# Designing a nanobody against a DUF4911 domain-containing protein from Clostridia

Target sequence: MPDPFCIPVQVSPNHIDVFNKILEAYDNLALVTAVDPGQGRLVVRVTPDTRKDTLKLLQHMPFPVEIME

Starting nanobody (numbered sequentially, not by an antibody scheme): QVQLVESGGGLVQAGGSLRLSCAASGFTVSTEIMHWYRQAPGKEREWVAAIFSDPDDIHYADSVKGRFTISRDNAKNTVYLQMNSLKPEDTAVYYCNVLIRDEGGIFSNYWGQGTQVTVSA

The predicted pose of the binder on its target:
């Protein structure tokens, strides 16, 4: 069953490090886990309180981020 | 009005040094996350370094660690990138970036026009 508080994302592998650092900068928004870093596949884990703001951040990153539904 | 203006680029021999400046207006650099990015011809824009509100909270891409130093002068509202031991693969246009979150939770990216760095073999 899909977990609504786990947001799968796709980024270029070259942007994984900066992606993690940007997410860390906004305290307590999300936790990032690598699923397949060679393919740039990550999961962003959020809470009910942080989900909306985390989605806004993902949609406004300074490089392409694909949110996998 | 947010504005970022990069300067300090140029042509330098491998092994040389350059210092880039990013003069900011319309916001206070010490309260935001300031980034340096670079883009080589035909490649995607690549993150280089970030300095956070806490001045000890500094991060670098692996490709530049130990060679580049990001810093900030709050009185001049300016961020710097000291680039030492330059290599031809550092050749790129270097951009300053800020990601600002407003009171309504809206995130906006602002970019400068960039400054060219060319490192000859």
């Amino acid at each position: 069953m899909p977990d609504p508080f786990c947001i799968p994302v796709q980024v270029s592998p070259n942007h994984i490090d900066v992606f993690n650092k940007i997410l860390e900068a906004y305290d307590n928004l999300a936790l990032v886990t690598a699923v397949d870093p060679g393919q740039g596949r990550l999961v962003v884990r959020v809470t009910p309180d942080t989900r909306k703001d985390t989605l806004k951040l993902l949609q406004h990153m300074p490089f392409p981020v694909e949110i996998m539904e | 009005q947010v504005q970022l203006v990069e300067s300090g680029g140029g042509l330098v021999q491998a092994g040389g040094s350059l210092r880039l400046s990013c003069a900011a207006s319309g916001f206070t650099v010490s309260t935001e996350i300031m980034h340096w990015y670079r883009q080589a011809p035909g490649k995607e824009r690549e993150w280089v370094a970030a300095i956070f509100s806490d001045p000890d909270d500094i991060h670098y891409a692996d490709s530049v660690k130990g060679r580049f130093t990001i810093s900030r002068d709050n009185a001049k509202n300016t961020v710097y990138l000291q680039m030492n031991s330059l290599k031809p693969e550092d050749t790129a246009v270097y951009y300053c970036n800020v990601l600002i979150r407003d009171e309504g939770g809206i995130f906006s990216n602002y970019w400068g026009q960039g400054t060219q760095v060319t490192v000859s073999a």

All structures and binding effects described here are computed predictions, not measurements.

## 1. F107I

Can isoleucine replace Phe107 in the binder's CDR3 loop? The F107I variant underperforms the starting design in silico. Phe107 lies against target Tyr26, Lys56, Leu57 and His60, whereas the isoleucine variant has no reliable bound structure. A broad, flat ring probably spans this patch better than a branched chain. The starting design remains the current lead.

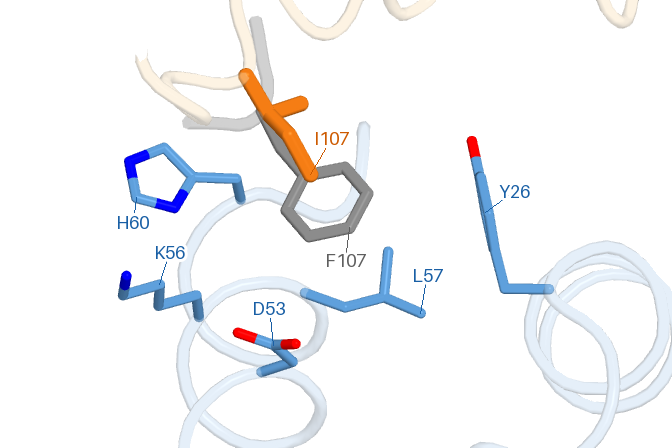
F107I laid onto the earlier pose, with the old side chain gray, the new one orange, and target Tyr26, Asp53, Lys56, Leu57 and His60 blue. Each close-up shows one of several predicted models, with close polar atoms joined by dashes; the description keeps to bonds found in a majority of the models.

## 2. F107V

What about valine at the same position? F107V is also a poorer predicted binder than the current lead, and is set aside. The model cannot place it on the target with confidence. Valine is hydrophobic but shorter still, which suggests that the patch around target Tyr26 and Leu57 needs reach and shape as well as a greasy surface.

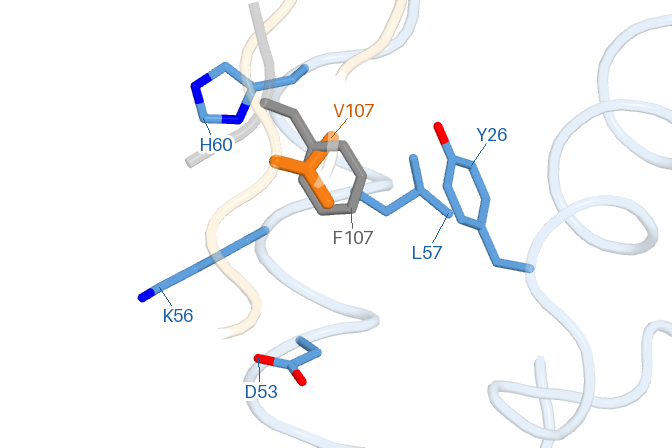
F107V beside target Tyr26, Asp53, Lys56, Leu57 and His60.

## 3. G105H

What happens when G105H gives a CDR3 glycine a side chain? Predicted binding is improved, and this variant becomes the current lead. Gly105 only grazes target Lys56, and His105 only grazes target Asp53, so direct contact explains little.

The binder does shift, however. Its Trp47 gains target Pro62, its Asp57 meets target Lys21, and its His59 moves from that lysine to target Val18. Binder His35 and Phe107 leave target Ile22 and His60, respectively. The benefit may come from this new seating.

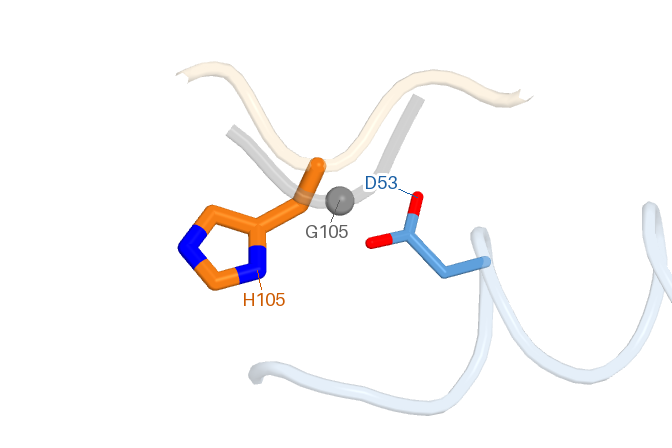
G105H near target Asp53, with the old binder laid onto the new pose.

## 4. F52W

How does a larger ring fare at Phe52 in the binder's CDR2? F52W is predicted to bind far more weakly and is dropped. In the current lead, Phe52 rests on Lys21 and Ile22 of a target helix. With tryptophan, no dependable pose emerges, possibly because the double ring is too bulky for the space against the helix.

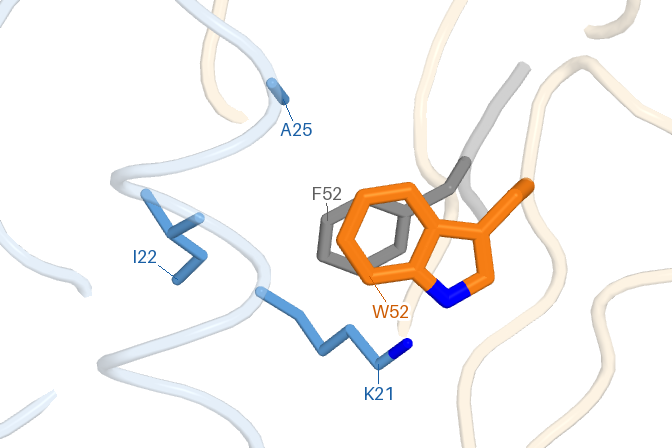
F52W beside target Lys21, Ile22 and Ala25.

## 5. F52Q

Would a flexible, polar side chain suit that spot? F52Q is far inferior by the score, so Phe52 stays. The variant's placement is uncertain, and an amide is probably a poor substitute for a ring covering target Ile22 and the hydrocarbon stem of target Lys21. Both size and hydrophobicity seem to matter here.

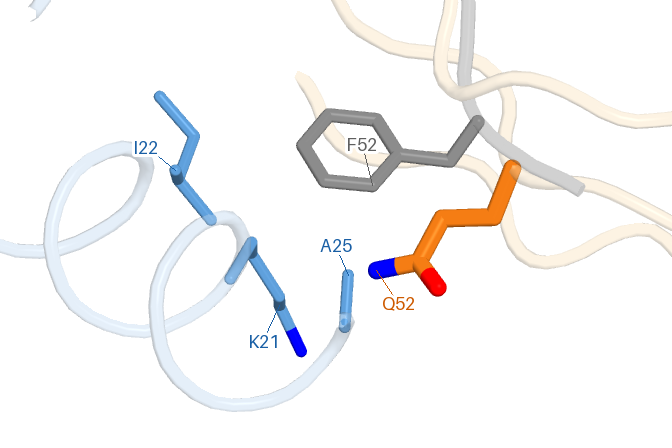
F52Q beside target Lys21, Ile22 and Ala25.

## 6. L99R

What does a positive charge do at Leu99 in the binder's CDR3? L99R reduces predicted binding and is not kept. Leu99 touches target His60 and makes a backbone hydrogen bond to target Tyr26. Arg99 still touches that histidine and bonds to its backbone, but loses the bond to the tyrosine. The exchange may not repay the cost of drawing a charged group out of water.

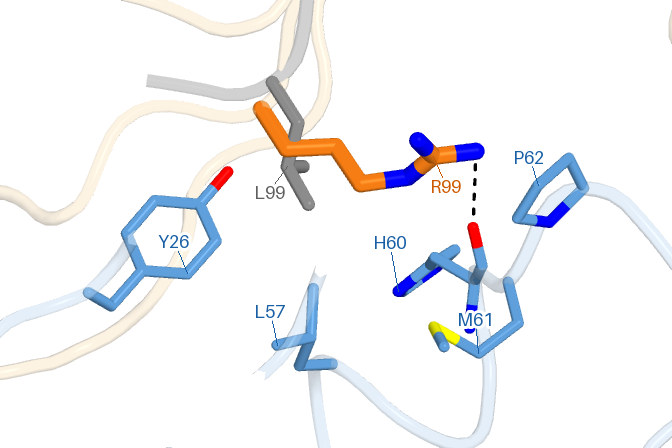
L99R among target Tyr26, Leu57, His60, Met61 and Pro62.

## 7. I33T

Can threonine stand in for Ile33 in the binder's CDR1? I33T underperforms in silico, leaving the current lead in place. Ile33 nestles against target Ile22, Ala25 and Tyr26, while Thr33 makes no lasting contact. Other contacts rearrange: binder Tyr37 gains a hydrogen bond to the backbone of target Pro62, but binder Asp57 leaves target Lys21. Threonine is probably too small and polar for the hydrophobic patch that isoleucine covers.

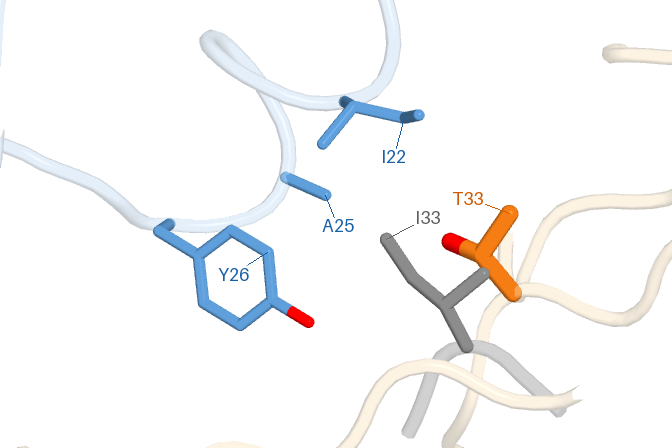
I33T facing target Ile22, Ala25 and Tyr26.

## 8. L99I

Does it matter if binder Leu99 becomes its isomer, isoleucine? L99I is a far poorer predicted binder and is discarded. Leucine's contacts with target Tyr26 and His60 give way to a complex that cannot be modelled reliably. Isoleucine branches closer to the backbone, so this position may be sensitive to shape even when size and hydrophobicity are preserved.

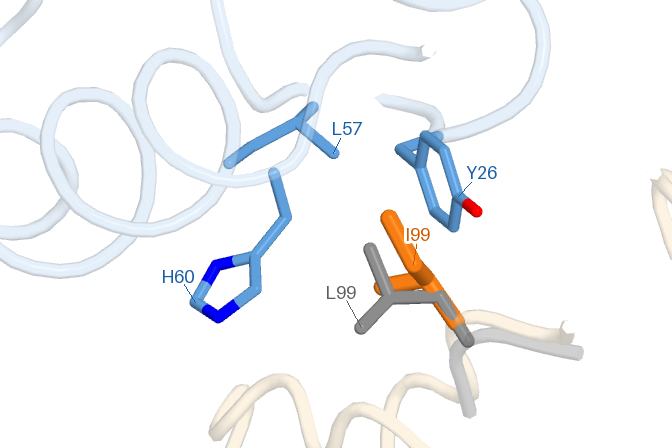
L99I beside target Tyr26, Leu57 and His60.

## 9. I58T and S108T

What follows from pairing I58T in CDR2 with S108T in CDR3? The variant is predicted to bind far more tightly and becomes the current lead. Neither position has a persistent target contact before or after.

Elsewhere, binder Trp47 gains target Phe63, and binder Asp62 reaches target Asn14. Binder Phe107 trades target Asp53 for His60, while binder Asn109 stops packing against that histidine. The substitutions may act indirectly by adjusting the loops, but neither can be credited alone.

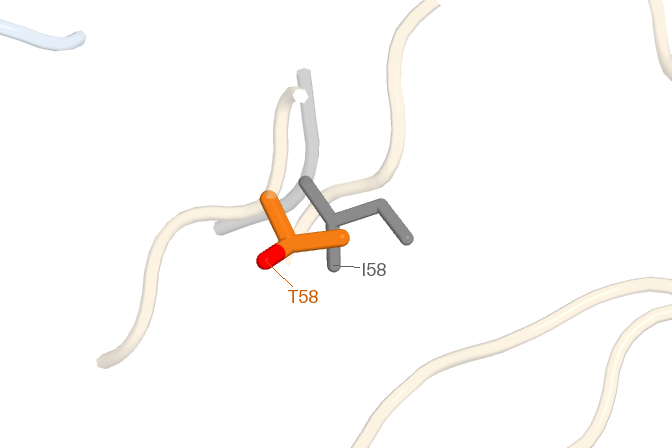
I58T, with no target residue close enough to be drawn.

## 10. H105G and T108S

What if H105G and T108S restore the starting CDR3 while Thr58 remains? Predicted binding is greatly reduced, so His105 and Thr108 stay. Binder position 105 only skims the target in either form, and position 108 holds no steady contact. Yet binder Trp47 loses target Phe63, and binder Asp62 and Asn109 lose their hydrogen bonds to target Asn14 and His60, respectively. Thr58 alone does not sustain the current lead's performance, though the two reversions cannot be separated.

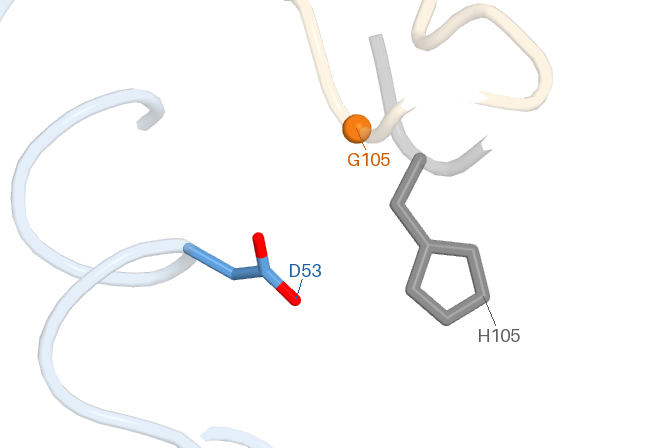
H105G near target Asp53.

## 11. F52D and F107N

How does the binder respond when F52D and F107N exchange two rings for small polar groups? This variant is far inferior by the score and is rejected. In the current lead, Phe52 covers target Val18, Lys21 and Ile22, and Phe107 covers target Tyr26, Lys56, Leu57 and His60. The variant has no trustworthy pose. Lost hydrophobic packing is a plausible cause, although each substitution's share is unknown.

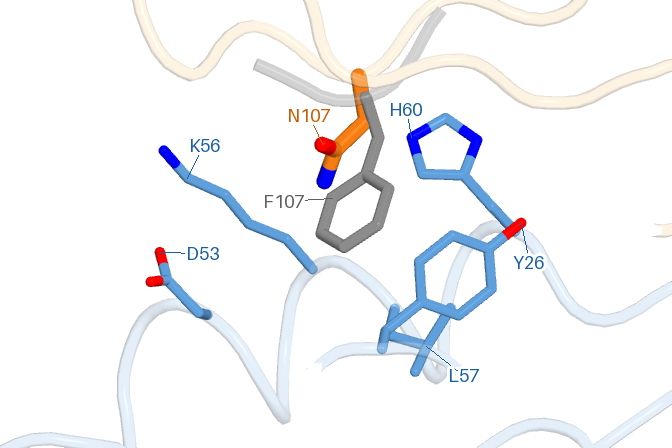
F107N laid onto the earlier pose, beside target Tyr26, Asp53, Lys56, Leu57 and His60.

## 12. L99Y and F107W

What comes of enlarging two CDR3 side chains with L99Y and F107W? The pair underperforms by a wide margin in silico, and neither is kept. Binder Leu99 and Phe107 both contact target Tyr26 and His60, whereas the variant cannot be positioned with confidence. Larger rings may crowd this shared surface, but either substitution could be responsible.

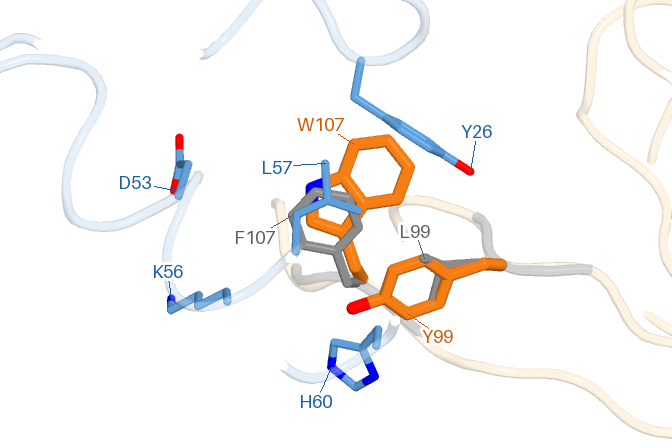
F107W and L99Y laid onto the earlier pose, beside target Tyr26, Asp53, Lys56, Leu57 and His60.

## 13. I33S and F107Y

How do the hydroxyl groups of I33S and F107Y affect the design? The result is a poorer predicted binder, and the current lead stands. Tyr107 keeps the phenylalanine's contacts and adds a hydrogen bond to target Asp53, as does binder His105. Ser33, however, gives up target Ile22, Ala25 and Tyr26, and binder Trp47 loses target Pro62 and Phe63. The resemblance to I33T points toward serine as the liability, but tyrosine's own effect is not isolated.

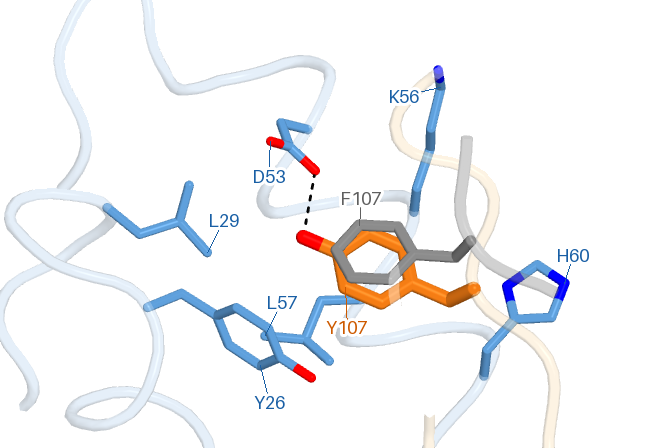
F107Y among target Tyr26, Leu29, Asp53, Lys56, Leu57 and His60.

## 14. N109D

Can aspartate take over from the similarly shaped Asn109 in the binder's CDR3? N109D is predicted to bind far more weakly and is dropped. Asn109 hydrogen-bonds to target His60, while the aspartate variant finds no convincing bound arrangement. Turning an amide into a carboxylate removes a hydrogen-bond donor and adds a negative charge, either of which could upset this site.

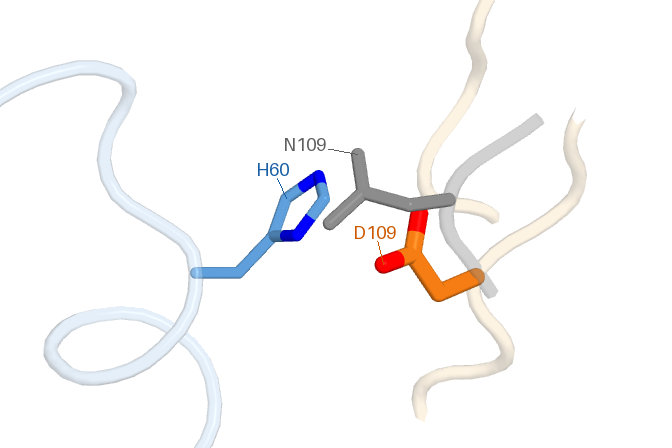
N109D beside target His60.

## 15. R101Y

What happens when tyrosine replaces Arg101 in the binder's CDR3? R101Y outperforms the current lead in silico and takes its place. Arg101 lies against target Tyr26 and forms salt bridges with target Asp27 and Asp53. Tyr101 packs against the same residues and hydrogen-bonds to Asp53.

Binder His105 also gains a hydrogen bond to that aspartate, and binder Phe107 adds packing with target Leu29 and Asp53. Salt bridges near water often contribute little net stability, so a ring offering both packing and a hydrogen bond may be worth more here.

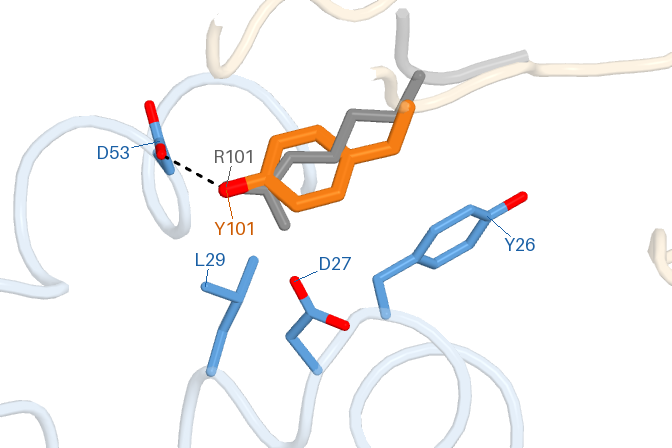
R101Y among target Tyr26, Asp27, Leu29 and Asp53.

## 16. I33N and F52K

How do I33N in CDR1 and F52K in CDR2 fare together? Predicted binding is sharply reduced, so both are discarded. Binder Ile33 and Phe52 jointly cover target Val18, Lys21, Ile22, Ala25 and Tyr26, and the variant's pose is unresolved. Polar replacements probably suit this largely hydrophobic stretch poorly, and the new lysine might repel target Lys21.

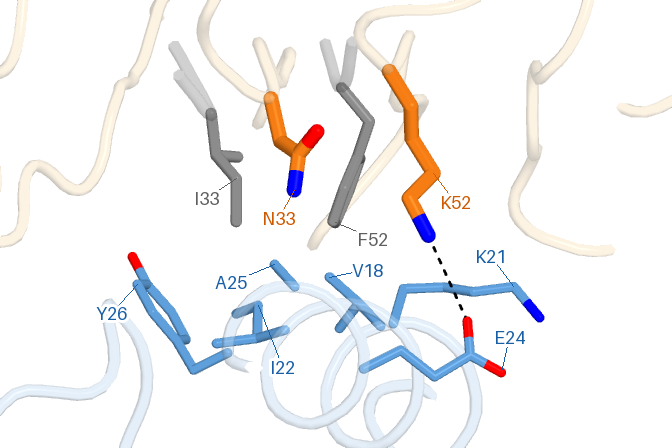
F52K and I33N facing target Val18, Lys21, Ile22, Glu24, Ala25 and Tyr26.

## 17. H59L

Would hydrophobic leucine suit position 59 in the binder's CDR2? H59L is far inferior by the score, and His59 is retained. Leucine keeps histidine's contacts with target Val18 and Lys21 and adds target Asp17. However, binder Trp47, Phe52 and Asp57 lose their packing against target Phe63, Val18 and Lys21, respectively. These losses may outweigh the added contact, which puts a nonpolar group beside an acidic residue.

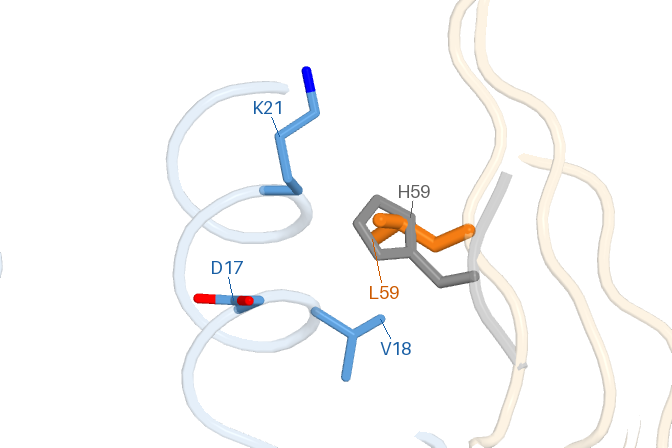
H59L beside target Asp17, Val18 and Lys21.

## 18. L99Y

What does L99Y do on its own? It gives a far poorer predicted binder, leaving the current lead unchanged. Binder Leu99 engages target Tyr26 and His60, but tyrosine yields no reliable complex. Taken with arginine and isoleucine, this suggests a site that fits leucine's particular size and shape.

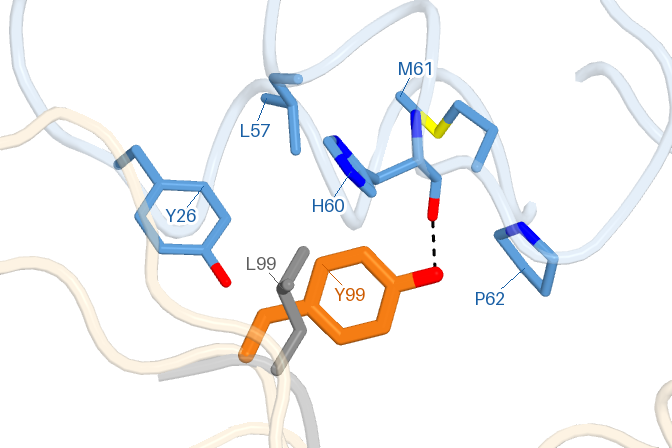
L99Y among target Tyr26, Leu57, His60, Met61 and Pro62.

## The final design and what the target favors

The best design overall is variant 15, which carries I58T, R101Y, G105H and S108T. It is predicted to bind far more tightly than the starting nanobody, and its interface is modelled with confidence.

Final sequence: QVQLVESGGGLVQAGGSLRLSCAASGFTVSTEIMHWYRQAPGKEREWVAAIFSDPDDTHYADSVKGRFTISRDNAKNTVYLQMNSLKPEDTAVYYCNVLIYDEGHIFTNYWGQGTQVTVSA

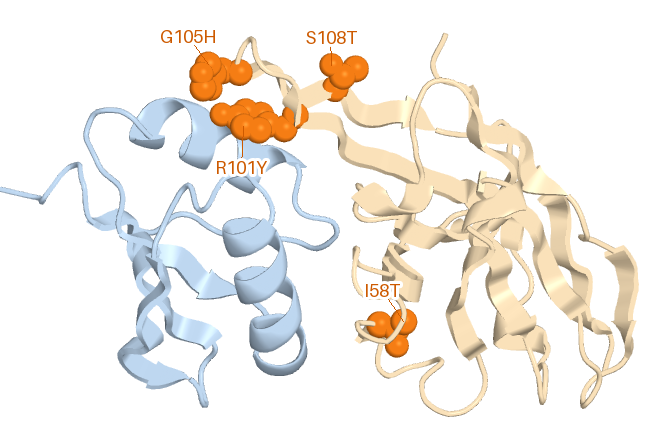
The final complex, with the target pale blue, the binder pale orange, and side chains that differ from the start as orange spheres.

The predictions favor a closely fitted hydrophobic core. Binder Ile33 and Phe52 cover the target stretch from Val18 to Tyr26, and binder Leu99 sits against target His60. An aromatic ring at binder position 107 spans target Tyr26, Leu29, Asp53, Lys56 and Leu57. Binder His35, Tyr37 and Trp47 add packing around target Pro62.

Around that core, they favor specific polar partners: binder Tyr101 and His105 for target Asp53, binder Asn109 for target His60, and binder His59 beside target Val18 and Lys21. Binder Asp57 forms a salt bridge with that lysine, and binder Asp62 hydrogen-bonds to target Asn14. Threonines at binder positions 58 and 108 are favored as a pair, despite making no steady contact.

On the binder, the predictions argue against small polar residues at 33, bulkier or polar ones at 52, branched aliphatic ones at 107, leucine at 59 and aspartate at 109. At 99, they favor leucine over every replacement tried, even its isomer.